# Designing a nanobody against DNA endonuclease V

The target was DNA endonuclease V from Kyanoviridae: MPLTLPILDTPINNNIIVQDDFMPDDYCDYLIHQMTDISSYFPWHWGEVLPQEHKDMPGVDITCPHVRNWQFSHVFWLYGNENSPYCHLIQPLINQINPDVLYRIKANIAPWEETQVTHGFHTDESYAGLTSVYYTNTNNGATVFRTVNEEGEYEYTEVESKRNRLVTFDNRIMHSGKTQNDAQFRVVLAINYFKHSVFFR

The starting nanobody, numbered sequentially along its chain, was: QVQLVEYGGGSVQAGGYLRLSCVASGSLYSFPSIGWYRQAPGKERELVASITFLDITNYADSVKGRFTISRDNAKNTVYLQMNSLKPEDTAVYYCAARGWGPGAYLYWGQGTQVTVSS

In silico complex, binder last:
């Protein structure tokens, strides 16, 4: 028999935790230098922001030929294992989060867009757990959360990108990225993990 | 399609100064990082200074405190201010921009000669 997870019956804000100044002051500069500086061989890989299945989701406008549907990414950690020789860069972040089980860490870098766009809504993982997004630079891009109210209507909450901010939420909350028009790049790390001391009811 | 052009090279006496400019044919928006390399005769090309899109800088030990890298996005230009020049700074100076993909492909300018006399 499949396990049935409890339905979350809490307000959106009770399910989303924001922690500013999460790491030591110079950590974001260190990461940006190591990941983007001309002296670094740190690899970025092209990928779609909106996989085919997301293109069918309500509220996503991906039919406009001028809407960017790509980003660069780097997977540090995958399926509980190191996936990159660069994991030493994110070990201090892992230590601060202190997960019980670590599933995936991925960096994403999104280029500037003149008109801000919210991409397709999704969940990162299909199993119970936590997702954190760590923002390395301040810009007017955001993580946008979508939940369903008691009337069956969609509700939206935004957490803007702010240098050295961590947002943590339940894996089952639908979310997306909103692009920025006030910075050349938006650089975030997505962390998927389990930690028994953090519960969203 | 990406062109980087260096300006400001030349000859100067030891203790003097020069300011190099690197003008990009497009927006600096396209590059996460830009830097200056140099190559002296018989030596390997080496990184001198670099700057990221967030103005995070890095310098070779041999130039720290003497050289300053900066950028002006409105002019699509990156500068290298070189003070207290030494004969050991004599080299061809190249502007380079970091691209994307595995291995961080670099786009290069043609170079400009800097000669520092004793």
């Amino acid at each position: 028999m499949p396990l049935t997870l409890p339905i979350l019956d809490t307000p959106i804000n009770n399910n989303i935790i924001v922690q500013d100044d999460f790491m030591p002051d110079d950590y974001c500069d260190y990461l940006i230098h190591q990941m983007t500086d001309i002296s670094s061989y740190f690899p970025w890989h092209w990928g779609e922001v909106l996989p085919q299945e997301h293109k069918d989701m309500p509220g996503v406008d991906i039919t406009c030929p001028h809407v960017r549907n790509w980003q660069f990414s780097h997977v540090f950690w995958l399926y509980g294992n190191e996936n990159s020789p660069y994991c030493h860069l994110i070990q201090p972040l892992i230590n601060q989060i202190n997960p019980d089980v670590l599933y995936r860490i991925k960096a994403n870098i999104a280029p500037w867009e003149e008109t801000q766009v919210t991409h397709g809504f999704h969940t990162d993982e299909s199993y119970a757990g936590l997702t954190s997004v760590y923002y390395t630079n301040t810009n007017n891009g955001a993580t946008v959360f979508r939940t369903v109210n008691e009337e069956g209507e969609y509700e939206y909450t935004e957490v803007e990108s702010k240098r050295n901010r961590l947002v943590t939420f339940d894996n089952r909350i639908m979310h997306s990225g909103k692009t920025q028009n006030d910075a050349q790049f938006r650089v975030v790390l997505a962390i998927n993990y389990f930690k028994h001391s953090v519960f969203f009811r | 399609q990406v062109q980087l052009v260096e300006y400001g090279g030349g000859s100067v006496q030891a203790g003097g100064y020069l300011r190099l400019s690197c003008v990009a044919s497009g927006s600096l928006y396209s590059f996460p990082s830009i830097g200056w390399y140099r190559q002296a005769p018989g030596k390997e090309r080496e990184l001198v200074a670099s700057i990221t899109f967030l103005d995070i800088t890095n310098y070779a030990d041999s130039v720290k405190g003497r050289f300053t890298i900066s950028r002006d996005n409105a002019k699509n230009t990156v500068y290298l201010q070189m003070n207290s020049l030494k004969p050991e700074d004599t080299a061809v100076y190249y502007c380079a921009a970091r691209g994307w993909g595995p291995g961080a492909y670099l786009y290069w300018g043609q170079g400009t000669q800097v000669t520092v006399s004793s």

Every structure and binding outcome described here was computed rather than measured.

## CDR1 and CDR2

The first candidate combined Tyr29Ser, Phe31Val, Ser33Gln and Ser50Thr in the binder. Tyr29 had rested on target Trp112 and Gln184, Phe31 had grazed the target, and both serines had hydrogen-bonded to target Asp37. When these replacements were introduced, the predicted complex was far weaker. No reliable pose emerged, and no single replacement could be blamed.

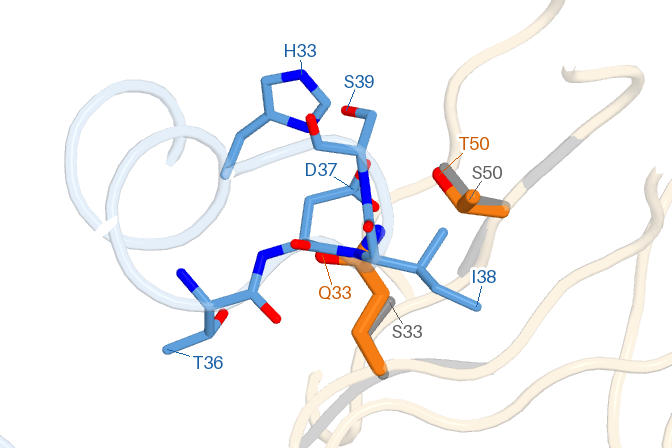
Ser33Gln and Ser50Thr on the parent's pose near target Asp37 and Ile38, with old side chains gray, new ones orange and target residues blue. Each close-up shows one of several predicted models, with close polar atoms joined by dashes; the text counts only contacts that most of the models share.

Ile34Met altered a CDR1 residue that only brushed target Ile38. With it, the parent sequence was predicted to be far outperformed, and the candidate became the new parent. Methionine made no closer contact, but binder Tyr29 traded target Gln184 for Trp70 and Pro111, and binder Ser33 traded its hydrogen bond to target Asp37 for one to the Thr36 backbone. The benefit was probably indirect, perhaps a resettling of the loop.

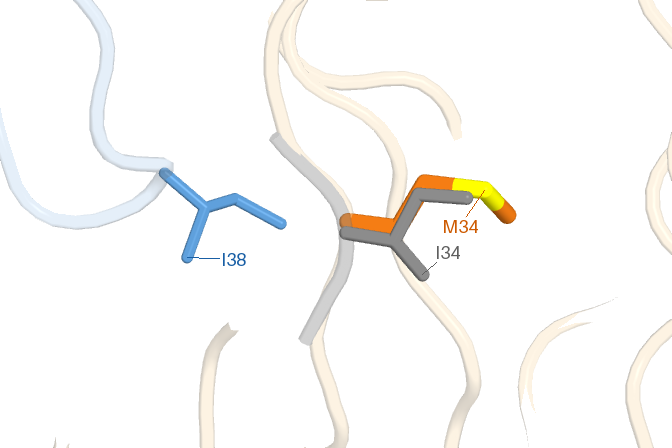
Ile34Met beside target Ile38.

Thr52Asn, Phe53His, Leu54Pro and Ile56Thr rewrote CDR2. Thr52 had lain against target Asp37, and the other three around target Ile32, with Phe53 also reaching Phe185 and Val187. The set left the nanobody a far weaker predicted binder, with no dependable pose. Lost hydrophobic surface or a proline-constrained loop could have been responsible.

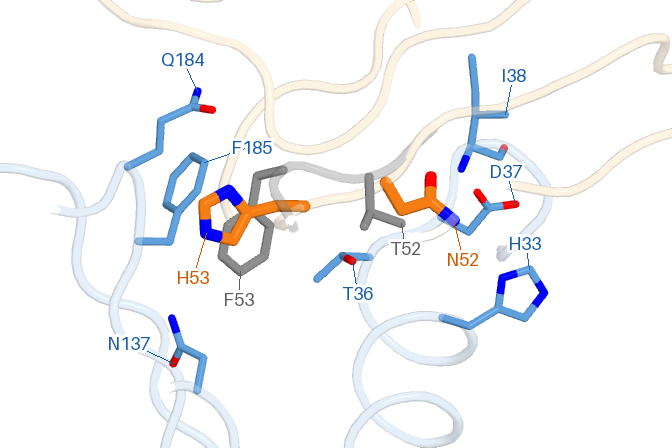
Phe53His and Thr52Asn on the parent's pose, near target Thr36, Asp37 and Phe185.

## The flanks of the CDR loops

Asn58Leu and Gly101Ile replaced a CDR2 residue touching target His33 and a CDR3 glycine whose backbone hydrogen-bonded to that of target Trp44. When both were introduced, predicted binding was about the same, and the parent was kept. Leu58 still met target His33, while Ile101 made no lasting contact. The backbone bond was apparently dispensable, or its loss was offset elsewhere.

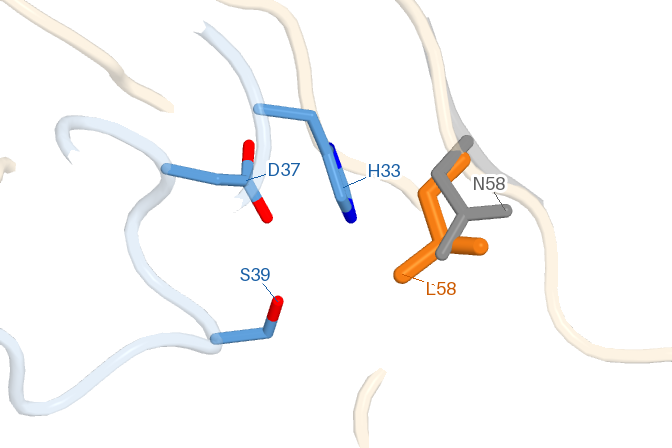
Asn58Leu near target His33, Asp37 and Ser39.

Gly35Asn added a side chain at the end of CDR1, where glycine scarcely reached target Ile38. The parent was predicted to remain by far the better binder. The candidate had no credible pose, possibly because asparagine crowded the space around that target isoleucine.

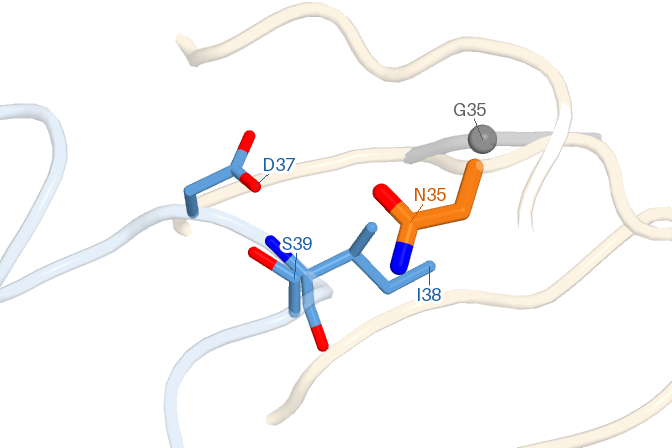
Gly35Asn on the parent's pose, near target Asp37, Ile38 and Ser39.

Thr52Met and Gly103Phe enlarged a CDR2 residue resting on target Asp37 and a CDR3 residue skimming target Tyr41 and Pro43. The pair left the nanobody a far weaker predicted binder. Met52 extended to target His33 and Thr36, while Phe103 found no stable partner. The contacts did not explain the decline.

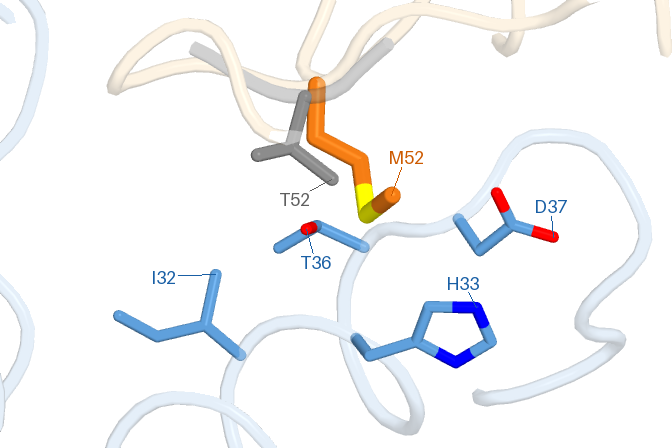
Thr52Met among target Ile32, His33, Thr36 and Asp37.

Gly103Tyr changed the same lightly touching glycine by itself. When it was introduced, predicted binding was essentially no different, and the parent stayed. Tyrosine made no persistent contact. Since an aromatic ring was tolerated here, Met52 became the likelier cause of the preceding loss.

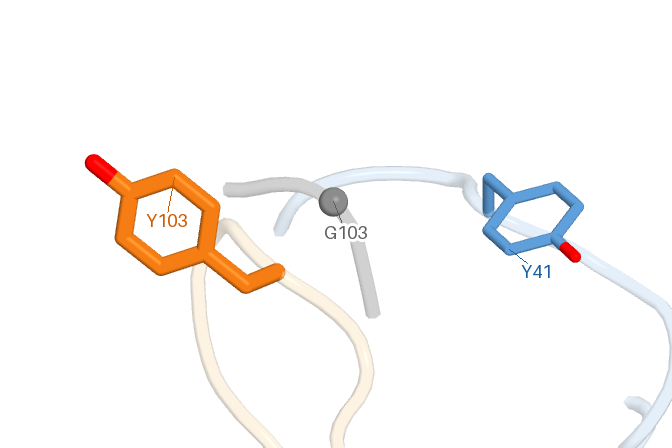
Gly103Tyr near target Tyr41.

Ser30Arg and Leu54Tyr replaced a CDR1 serine just reaching target Gln184 and Phe185, and the CDR2 leucine on target Ile32 and Asn137. The parent was computed to be much the better binder. The candidate docked differently, with Arg30 forming a salt bridge to target Glu53 and Tyr54 hydrogen-bonding to target His74. The larger side chains may not have fitted the original site.

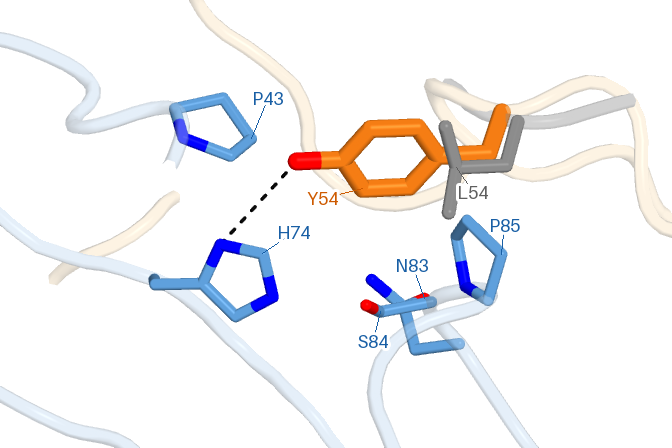
Leu54Tyr near target Pro43, His74, Ser84 and Pro85, with the parent overlaid on the candidate's pose.

## Aromatic and polar contacts

Phe53His was paired with Ala96Thr. Phe53 had nestled among target Ile32, Thr36, Gln184, Phe185 and Val187, whereas Ala96 in CDR3 had grazed target Ile38. The pair left predicted binding far weaker, without a reliable pose. Polar histidine plausibly suited this largely hydrophobic patch poorly, although Thr96 may have contributed.

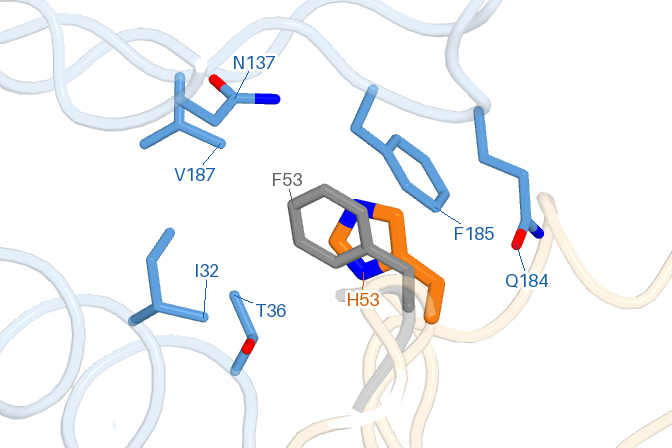
Phe53His on the parent's pose, near target Ile32, Phe185 and Val187.

The next candidate carried Tyr29Phe, Thr52Phe, Ala97Phe and Trp100Tyr. Tyr29 had touched target Trp70 and Pro111, Thr52 target Asp37, and Ala97 only the edge of target Ile38. Trp100 had lain against target Trp44, Phe72, Ile109 and Phe185. When all four were introduced, the predicted complex was far weaker. No trustworthy pose appeared; two rings in place of small residues may have caused crowding.

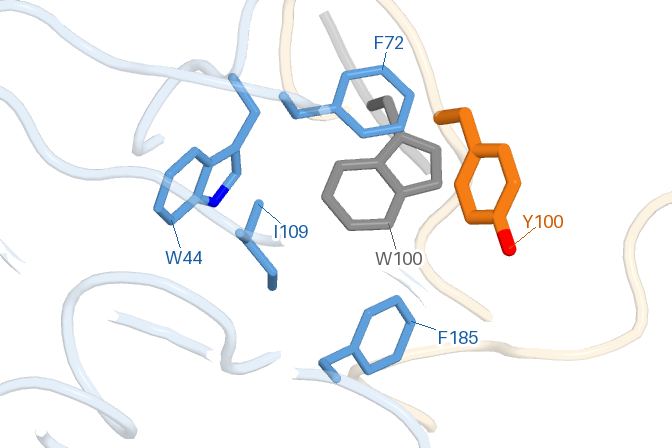
Trp100Tyr on the parent's pose, beside target Trp44, Phe72, Ile109 and Phe185.

Pro32Tyr replaced the CDR1 proline resting on target Thr36. The parent was predicted to bind far better. The candidate adopted another pose, with Tyr32 against target Ile38 and Tyr41 and hydrogen-bonded to the Asp37 backbone. Proline's compactness or rigidity probably supported the original fit.

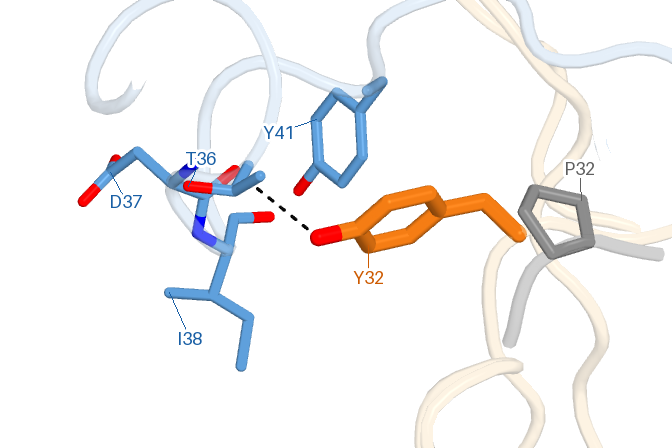
Pro32Tyr near target Thr36, Asp37, Ile38 and Tyr41, with the parent overlaid on the candidate's pose.

Ser50Pro removed a CDR2 serine that hydrogen-bonded to target Asp37 and touched Ile38. It left the nanobody a far weaker predicted binder, with no convincing pose. Proline cannot donate that bond and may also have distorted the strand.

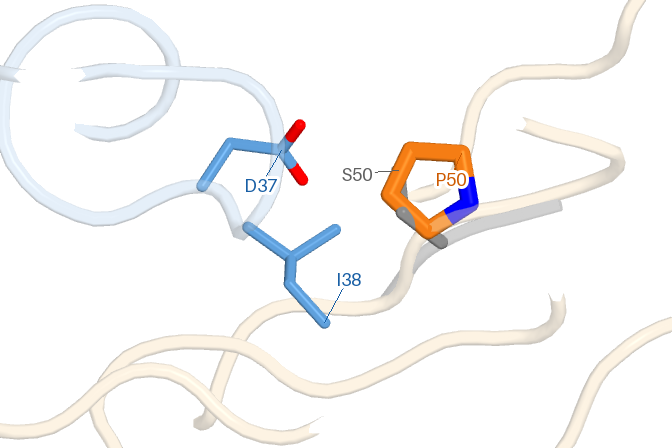
Ser50Pro on the parent's pose, beside target Asp37 and Ile38.

Tyr29Phe and Gly103Asn altered the tyrosine on target Trp70 and Pro111 and the glycine near target Tyr41. When they were introduced, the predicted complex was weaker. Phe29 kept only target Trp70, and Asn103 made no lasting contact. The missing hydroxyl may have mattered, but its effect was not isolated.

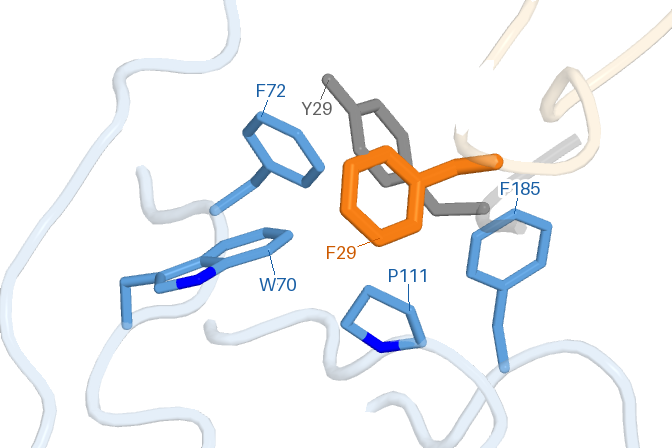
Tyr29Phe near target Trp70, Phe72, Pro111 and Phe185.

Ser33Lys, Ile51Asn, Phe53Tyr and Arg98Met came together. Ser33 and the CDR3 residue Arg98 had hydrogen-bonded to the target backbone between Thr36 and Phe42, Ile51 had brushed target Asp37, and Phe53 had occupied its hydrophobic patch. The parent was expected to bind far better. The candidate lacked a reliable pose, perhaps because several backbone bonds were lost at once.

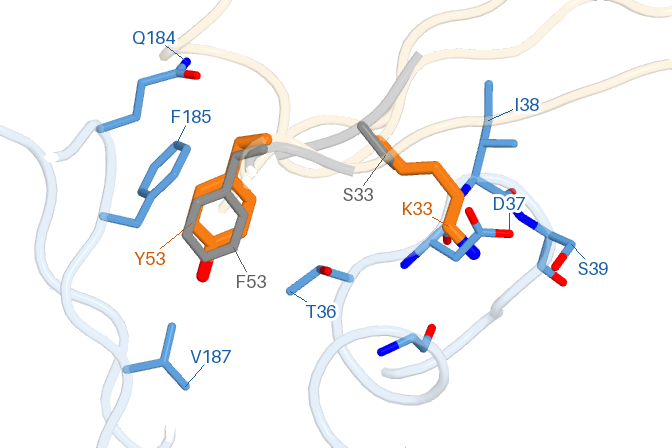
Phe53Tyr and Ser33Lys on the parent's pose, near target Asp37, Ile38 and Phe185.

## The CDR2 tip and CDR3

Leu54His changed only the leucine on target Ile32 and Asn137. It left the nanobody a far weaker predicted binder. Histidine kept both neighbors, but binder Tyr29 slipped off target Trp70 and Pro111, and binder Thr52 off target Asp37. A polar ring beside the target isoleucine may have unsettled the wider fit.

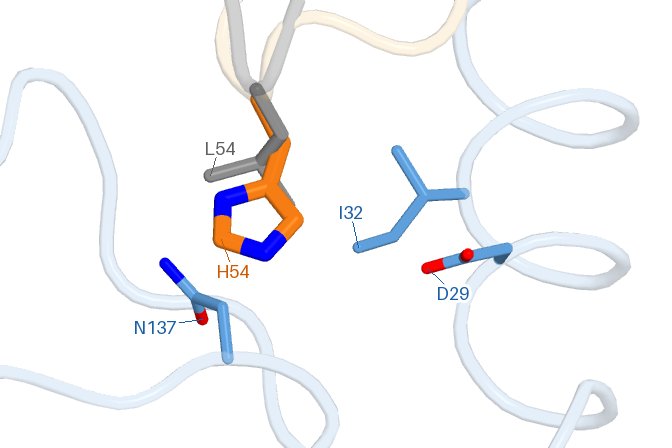
Leu54His near target Asp29, Ile32 and Asn137.

Leu54Ala and Trp100Phe shrank that leucine and the tryptophan in the target's cluster of Trp44, Phe72, Ile109 and Phe185. When both were introduced, the predicted complex was tighter, and this candidate became the parent. Phe100 retained all those partners, Ala54 kept target Ile32, and binder Phe53 took up target Asn137. Smaller nonpolar groups may have seated more easily, though neither replacement could be credited alone.

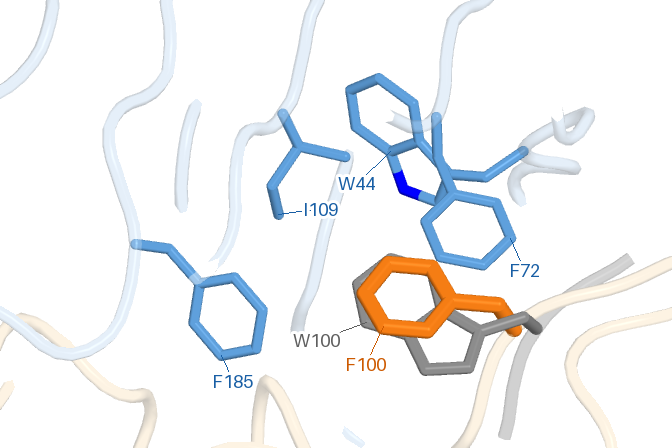
Trp100Phe among target Trp44, Phe72, Ile109 and Phe185.

Arg98Lys, Gly103Ser, Ala104Gly and Tyr105Glu reworked CDR3. Arg98 had hydrogen-bonded to the backbone of target Asp37, Ser40 and Phe42. Gly103 had grazed target Tyr41, Ala104 had rested on it, and Tyr105 had made no stable contact. The parent was predicted to be outperformed, and all four were carried forward. Lys98 kept the bonds to target Ser40 and Phe42, while the other three touched little or nothing. Framework residues Tyr37 and Leu47 gained, respectively, a backbone hydrogen bond and packing with target Ile38, suggesting a snugger seat, though no single cause was isolated.

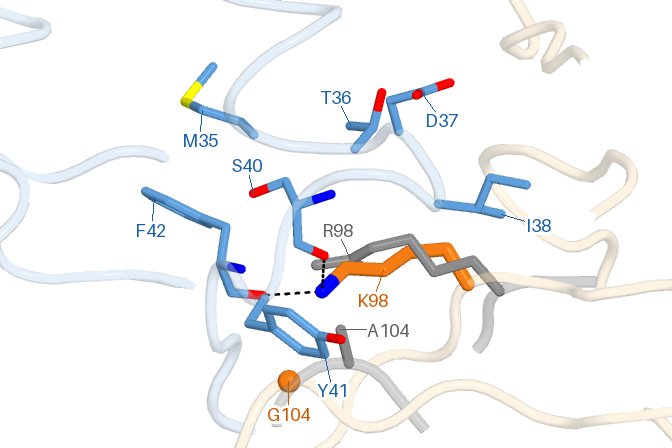
Arg98Lys and Ala104Gly along the target segment from Met35 to Phe42.

## What the target asks of a binder

The best design carried Ile34Met, Leu54Ala, Arg98Lys, Trp100Phe, Gly103Ser, Ala104Gly and Tyr105Glu. It had a confidently modelled interface and was predicted to bind far better than the starting nanobody.

Its sequence was: QVQLVEYGGGSVQAGGYLRLSCVASGSLYSFPSMGWYRQAPGKERELVASITFADITNYADSVKGRFTISRDNAKNTVYLQMNSLKPEDTAVYYCAAKGFGPSGELYWGQGTQVTVSS

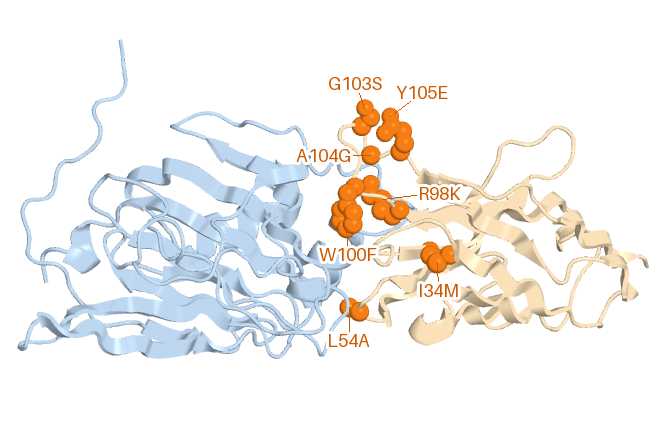
The final complex, with the target pale blue, the binder pale orange and side chains differing from the start as orange spheres.

The predictions favored aromatic binder residues on the target's hydrophobic patches: Phe53 against target Ile32, Phe185 and Val187, Phe100 against target Trp44, Phe72, Ile109 and Phe185, and Tyr29 near target Trp70. Along the target's loop from Asp37 to Phe42, they favored hydrogen-bond donors, namely binder Ser33, Tyr37, Ser50 and Lys98, with close packing around target Ile38. Methionine at binder position 34 helped, apparently indirectly, and position 54 suited a modest nonpolar side chain.

The predictions disfavored replacing binder Pro32 with tyrosine, Gly35 with asparagine, Ser50 with proline or Leu54 with histidine. Candidates that altered binder Thr52 or Phe53 also fared poorly, though always alongside other replacements. Added bulk at position 103 brought no predicted gain, and elsewhere new contacts alone did not signal a better fit.